Client: A phenylalanine lies on a strand in the site of this target, a peptidyl-prolyl cis-trans isomerase, and a 77-residue minibinder runs a loop past it.

The target: MSLELKAQKGDTVSVHYIGKFPGGKIFDTSMEKEAKSAGLYNAAREYRPLMVVLGTGKVIQGFDEALMGMKVNEEKEVVIPPEKAYGRSGTHPMAGKTLQFKLRVTNIKRP

The starting binder: MLERVKKFFQKMDKYQYEKELLPGISAAFLYELFEDQLEEQKEELSDEELIELLVEFLKFFGFDVDFDEVYDFVFNQ

How do they meet?

Consultant: That residue is the target's Phe27, whose backbone pairs with the binder's Ser26. In the same binder loop, Pro23 sits among the target's Tyr17, Ile60, Phe63 and Phe101. The binder's first helix reaches target Asn42 and Arg45, and its third lies near target His92 and Pro93. Every structure and outcome here is computed, and nothing is measured. Each round is compared with the baseline, the best design so far.

Client: Were the binder to carry D13L and E20L, how would it fare?

Consultant: Likely worse than the baseline. Asp13, in the binder's first helix, hydrogen-bonds to target Asn42 and forms a salt bridge with Arg45, and leucine can do neither. Binder Glu20, in the loop, has no stable partner. The variant cannot be placed reliably; losing the aspartate is a plausible cause, though the mutations come together.

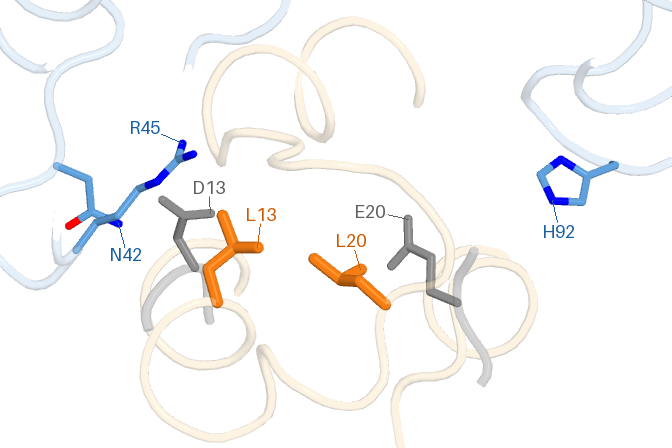
D13L and E20L near target Asn42, Arg45 and His92, with old side chains gray, new ones orange and target residues blue. Throughout, dashed lines are the polar contacts of just the one model drawn; the text follows the consensus of the predictions, so the two can differ.

Client: Is F29T expected to enhance or reduce affinity?

Consultant: Expected to enhance it. Phe29, in the binder's second helix, rests against target Phe21, Lys25 and Phe27. Threonine gives up Lys25, keeps both rings and adds a hydrogen bond to the Phe27 backbone. A small side chain with a hydroxyl seems to suit this strand edge. Binder Tyr17 also gains contact with target Arg48, and binder Phe60 with target Tyr86. F29T enters the baseline.

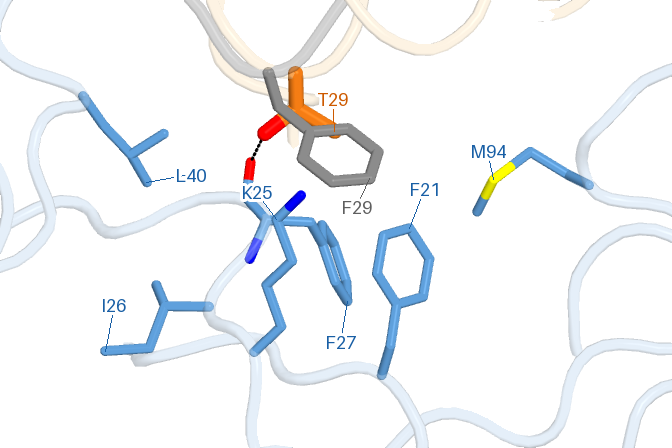
F29T beside target Phe21, Lys25 and Phe27.

Client: What would you expect K14L, L21Y and L33D to do to binding strength?

Consultant: Probably weaken it greatly. Binder Lys14 touches target Ala44, Leu21 in the loop grazes Lys58 and Val59, and Leu33 in the second helix lies against Pro93. No dependable arrangement emerges for the variant. A charged aspartate beside that nonpolar proline may be costly, but its share cannot be separated from the others.

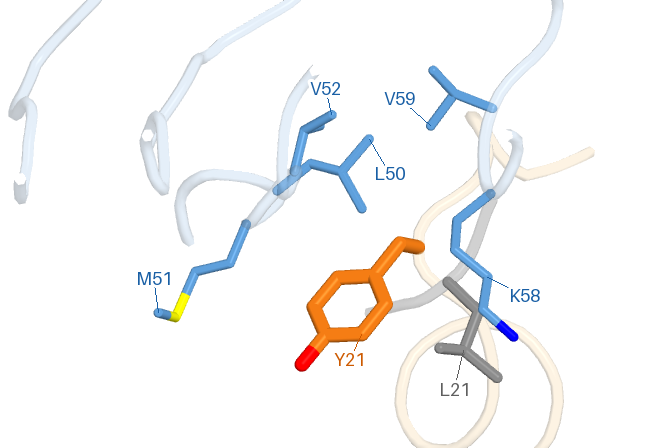
L21Y near target Leu50, Lys58 and Val59.

Client: If we swap in S26N, does the binder hold on any differently?

Consultant: Yes, it is predicted to lose much of its hold. Besides pairing with the Phe27 backbone, binder Ser26 hydrogen-bonds to target Asp28 and nestles against Leu40. With asparagine, the binder's placement becomes uncertain. This mutation stands alone, so I infer that polarity is not enough: the position seems to need serine's short reach.

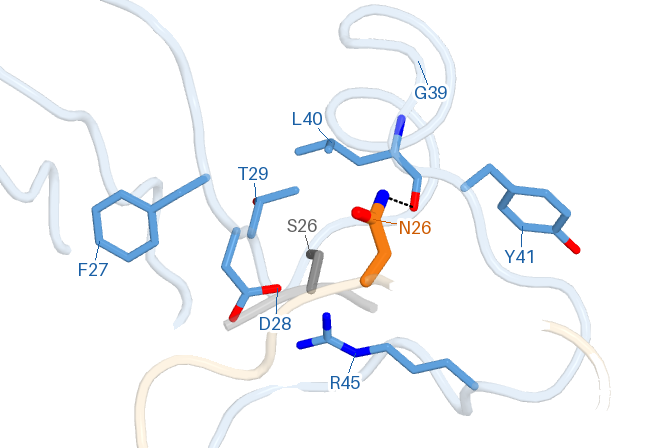
S26N among target Phe27, Asp28 and Leu40.

Client: How would L22F change the interaction?

Consultant: It likely wouldn't change it. Leu22, in the binder's loop, contacts target Val59, and phenylalanine reaches Ile60 as well. The ring is accommodated, but the extra nonpolar contact brings no predicted advantage, so leucine stays.

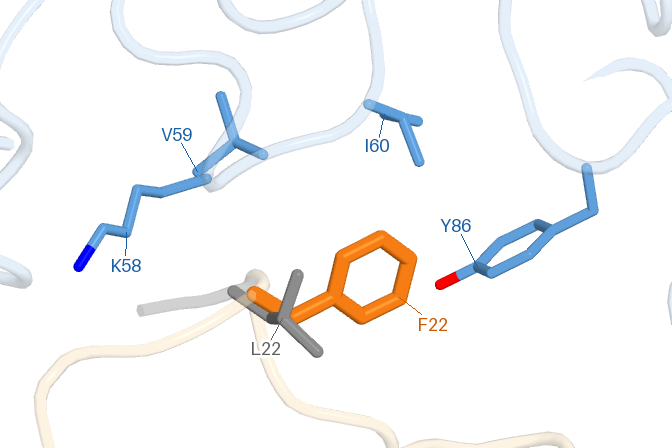
L22F beside target Val59 and Ile60.

Client: How would a binder with I25A, S26H and F57Y compare with the baseline?

Consultant: Likely far worse. Binder Ile25 lies against target Phe27, Tyr86 and Met94, while Phe57, in the third helix, meets Pro93. The variant has no trustworthy placement. Histidine may crowd the space Ser26 fills beside target Asp28, which would fit the asparagine result, although either other mutation could contribute.

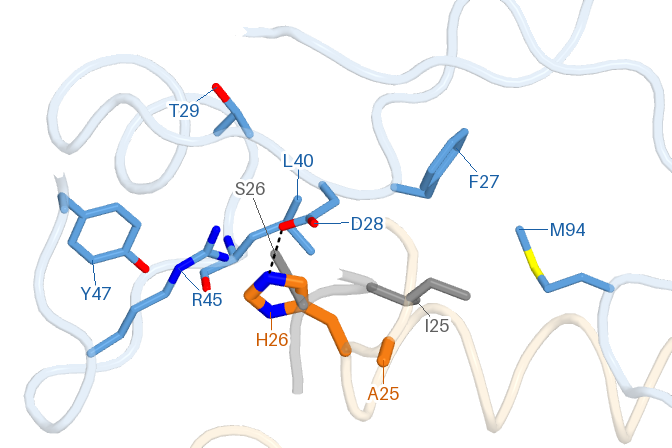
S26H and I25A near target Phe27, Asp28, Leu40 and Met94.

Client: Should P23M, I25L and T29V together enhance or reduce affinity?

Consultant: They are expected to reduce it sharply. Binder Pro23 fits against target Val59, Ile60 and Phe63, and methionine trades its rigid ring for a flexible chain. Leucine reshapes the side chain facing target Met94, and valine lacks the hydroxyl that binder Thr29 offers the Phe27 backbone. The complex is too uncertain to show which matters most.

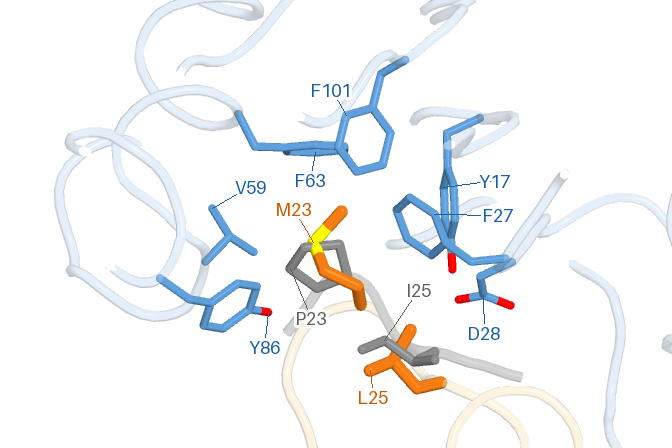
P23M and I25L near target Phe27, Val59, Phe63 and Tyr86.

Client: What might Y17T, S26H and A28L do to binding strength?

Consultant: Probably weaken it severely. The binder's Tyr17 lies along target Arg45, Arg48 and Leu50 and hydrogen-bonds to the backbone there, a span too long for threonine. Binder Ser26 and Ala28 both adjoin target Leu40, so enlarging them could cause crowding. That remains an inference, since no convincing complex is predicted.

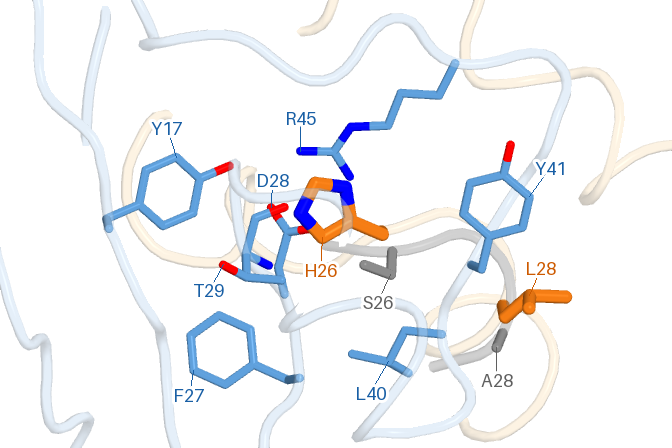
S26H and A28L, laid onto the earlier design's pose, near target Phe27, Asp28 and Leu40.

Client: With I25P swapped in, does the grip change?

Consultant: Yes, it is predicted to hold on better. Binder Ile25 touches target Phe27, Tyr86 and Met94, and proline keeps only Met94. However, binder Leu21 now meets target Tyr86, and binder Pro23 gains target Tyr17 and Leu50. Proline restricts the backbone, so it may favor a loop shape that seats its neighbors well. I25P is carried forward.

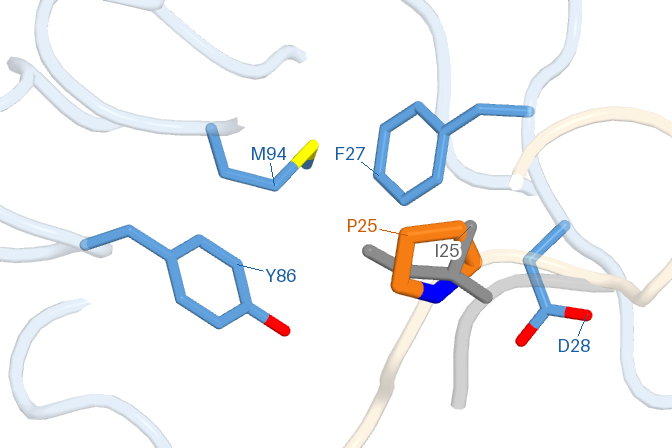
I25P near target Phe27, Tyr86 and Met94.

Client: How would V5L affect the interaction?

Consultant: It is predicted to weaken it greatly. Neither valine nor leucine at this position in the binder's first helix makes lasting contact with the target. Elsewhere, binder Ser26 gains a hydrogen bond to the Phe27 backbone and binder Tyr17 stops resting on target Leu50. These shifts do not explain so large a drop.

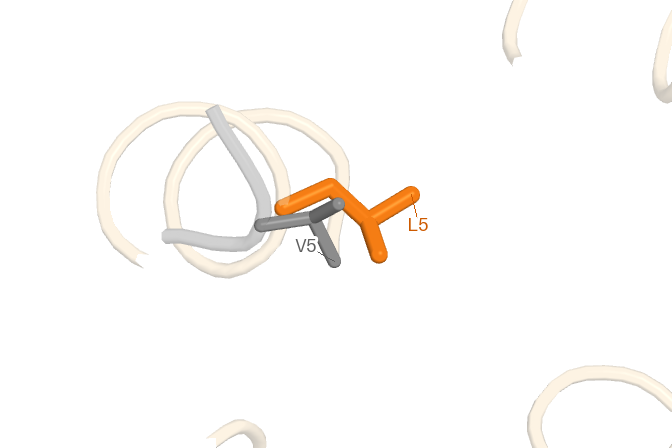
V5L, with no target residue near enough to be drawn.

Client: Were the loop to carry L22Q, P23Y and P25R, how would the binder fare?

Consultant: Likely much worse than the baseline. Binder Leu22 makes backbone hydrogen bonds with target Lys58 and Ile60, Pro23 occupies the hollow lined by target Tyr17, Leu50, Phe63 and Phe101, and Pro25 touches Met94. The variant finds no clear seat. Removing both prolines could loosen the loop, and tyrosine may overfill the hollow.

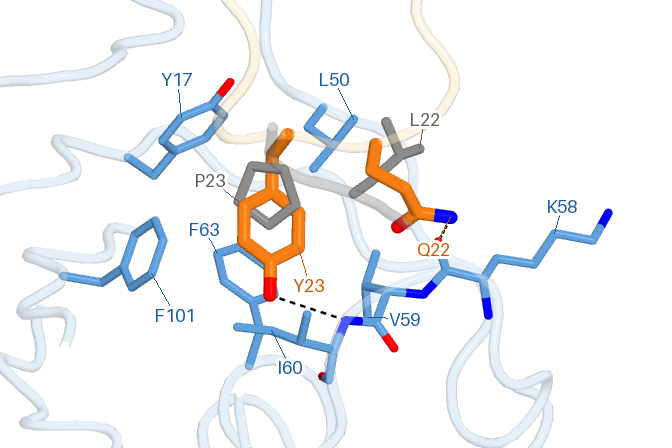
P23Y and L22Q among target Tyr17, Leu50, Lys58, Phe63 and Phe101.

Client: Would you expect Q16N, G24A and P25E to enhance or reduce affinity?

Consultant: To reduce it, by a wide margin. Binder Gln16 leans on target Arg45, Gly24 skims Asp28 and Tyr86, and Pro25 meets Met94. The model cannot settle on a placement. Alanine limits the turns that glycine allows, and glutamate puts a charge by a nonpolar methionine, but no single cause is isolated.

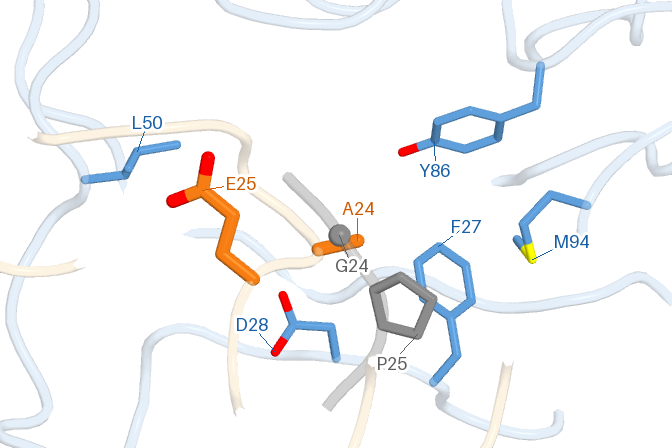
G24A and P25E near target Asp28, Tyr86 and Met94.

Client: What, if anything, would E20N, L22G and E56K do to binding strength?

Consultant: Probably strengthen it. Binder Glu20 only brushes target Lys58, whereas Asn20 lies against Leu50 and Met51 and hydrogen-bonds to Arg48 and the Met51 backbone. Gly22 gives up leucine's packing and backbone bonds, and binder position 56 stays off the interface. Other contacts shift too: binder Leu21 leaves target Tyr86, and binder Ser26 loses a bond to Arg45. An amide suits an exposed strand edge, and glycine may let the loop adjust, but the credit belongs to the set. All three join the baseline.

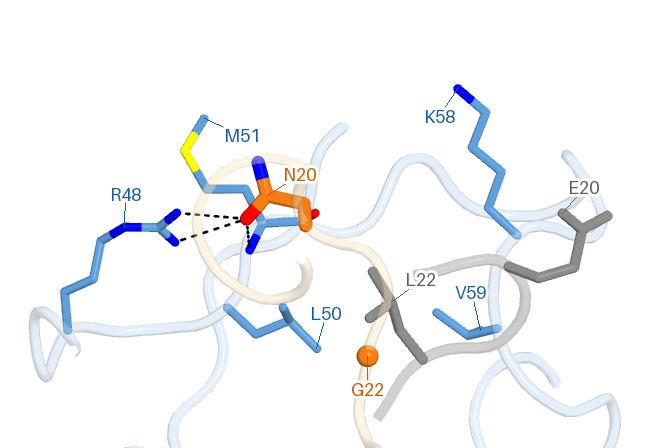
L22G and E20N near target Arg48, Leu50, Met51 and Lys58.

Client: If we swap in Q16A and Y17E, does the binder hold on differently?

Consultant: Yes, the prediction is a better hold. Binder position 16 has no stable contact before or after. Binder Tyr17 lies against target Tyr17, Arg45, Arg48 and Leu50; glutamate gives up its backbone hydrogen bonds but stays by both arginines and forms a salt bridge with Arg48. Binder Ser26 also regains its bond to Arg45. The charge pairing may outweigh new like-charge approaches, binder Glu17 to target Glu46 and binder Asp13 to target Asp28, though alanine could also help by favoring the helix. Both mutations are kept.

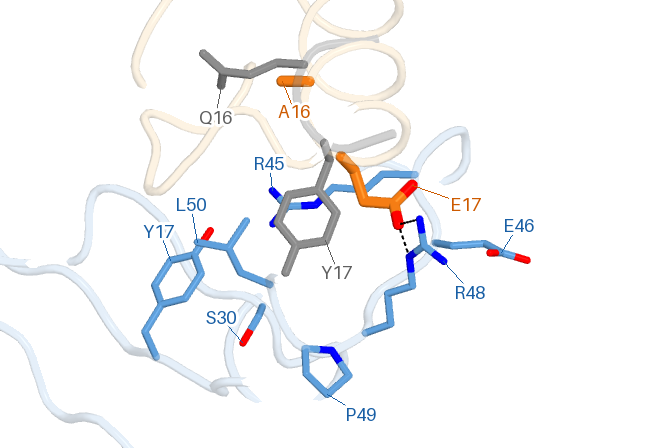
Y17E and Q16A near target Arg45, Glu46 and Arg48.

Client: How would G22L, P23W and S26W change the interaction?

Consultant: They would probably weaken it drastically. Binder Gly22 makes only glancing contact, but Pro23 is enclosed in the hollow and Ser26 bonds to target Asp28 and Arg45. No reliable complex is predicted. Leucine has served at position 22 before, so I suspect the bulky tryptophans more.

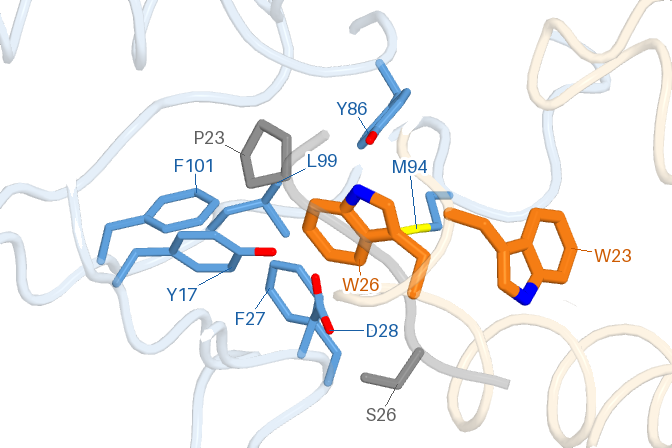
S26W and P23W, laid onto the earlier design's pose, near target Tyr17, Phe27, Asp28 and Phe101.

Client: How would Q10I with F61L fare against the baseline?

Consultant: Likely far worse. Binder Ile10 keeps glutamine's backbone hydrogen bond to target Asn42 but loses the packing. In the third helix, binder Phe61 spans target His92, Pro93 and Met94, while leucine reaches only Pro93. Binder Asn20 and Pro23 also slip off target Leu50. Thinner contact at both ends of the site may account for it.

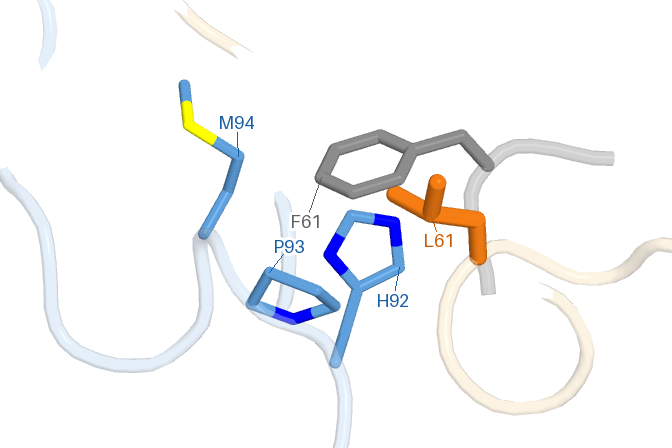
F61L beside target His92, Pro93 and Met94.

Client: Are K14D, G22A and P23H expected to enhance or reduce affinity?

Consultant: Expected to reduce it greatly. Binder Asp14 hardly reaches target Ala44, which lysine rests against, while Ala22 gains contact with Val59. His23 keeps target Leu50 and Val59 but loses Tyr17, Phe63 and Phe101, suggesting that it fits the aromatic hollow less well than proline. Binder Asp13 also loses its salt bridge with target Arg45, so several losses may add up.

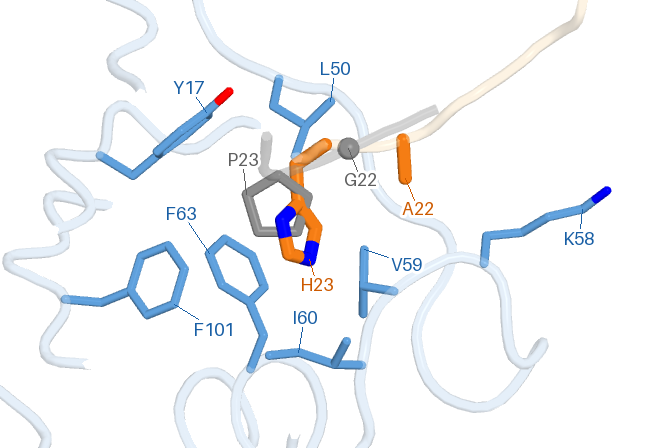
P23H and G22A near target Tyr17, Leu50, Val59, Phe63 and Phe101.

Client: What do you expect E18H, N20I and G22I to do to binding strength?

Consultant: Probably weaken it a great deal. Binder Glu18 just grazes target Arg48, but isoleucine at position 20 cannot supply asparagine's hydrogen bond to the Met51 backbone. A branched side chain at binder position 22 may also restrict the loop. With the placement in doubt, these remain possibilities.

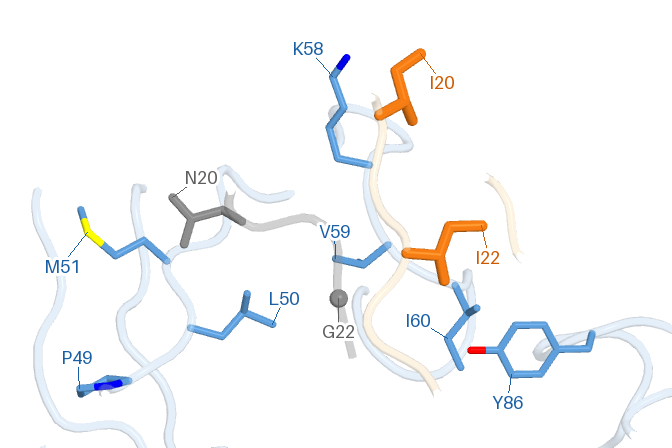
G22I and N20I near target Leu50, Met51, Lys58 and Val59.

Client: Does F61W alter the binder's hold?

Consultant: Yes, much of it is predicted to go. Binder Phe61 covers target His92, Pro93 and Met94, and with tryptophan the model no longer places the binder dependably. As this is the only mutation, the larger ring system probably fits poorly there.

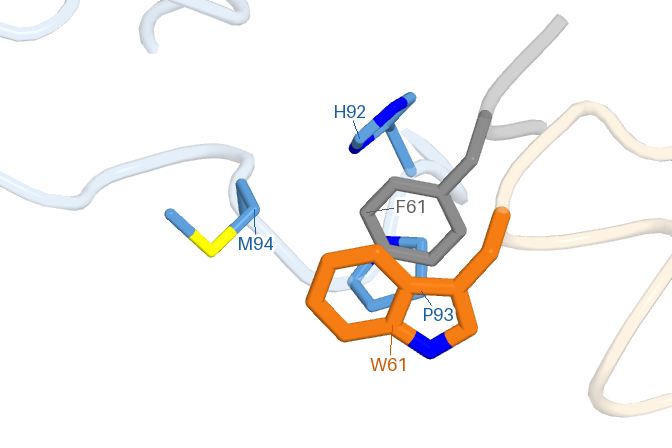
F61W beside target His92, Pro93 and Met94.

Client: Which design comes out best overall?

Consultant: The one carrying Q16A, Y17E, E20N, L22G, I25P, F29T and E56K. It is predicted to bind far better than the start, with a confidently modelled interface.

Its sequence: MLERVKKFFQKMDKYAEEKNLGPGPSAATLYELFEDQLEEQKEELSDEELIELLVKFLKFFGFDVDFDEVYDFVFNQ

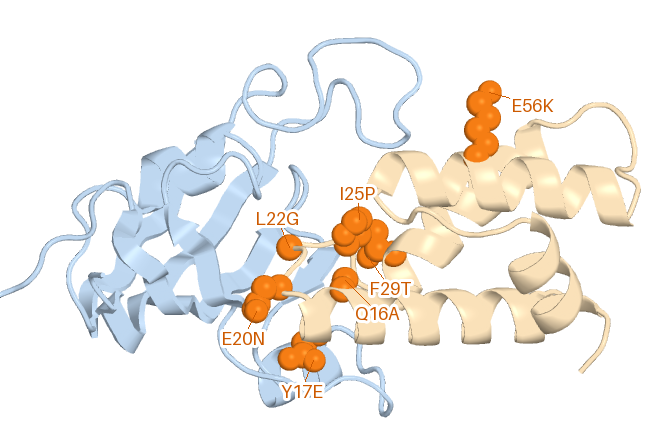
The whole final complex, with the target pale blue, the binder pale orange and side chains that differ from the start as orange spheres.

Client: So what does this target want from a binder?

Consultant: The predictions favor a compact loop, with binder Pro23 in the aromatic hollow, Pro25 by target Met94, and Ser26 and Thr29 hydrogen-bonding around target Phe27 and Asp28. Single mutations support positions 25, 26 and 29, and also Phe61 against the target's His92 to Met94 stretch. With evidence only from combinations, they favor keeping binder Pro23, acidic Asp13 and Glu17 facing the target's arginines, and Asn20 at the Met51 backbone, alongside Gly22.

They disfavor larger side chains at binder positions 23 and 26, either leucine or tryptophan at 61, and nonpolar replacements for the polar contacts. Extra bulk at 22 brings no predicted gain, and V5L warns that even a mild change away from the interface can be costly in the predictions.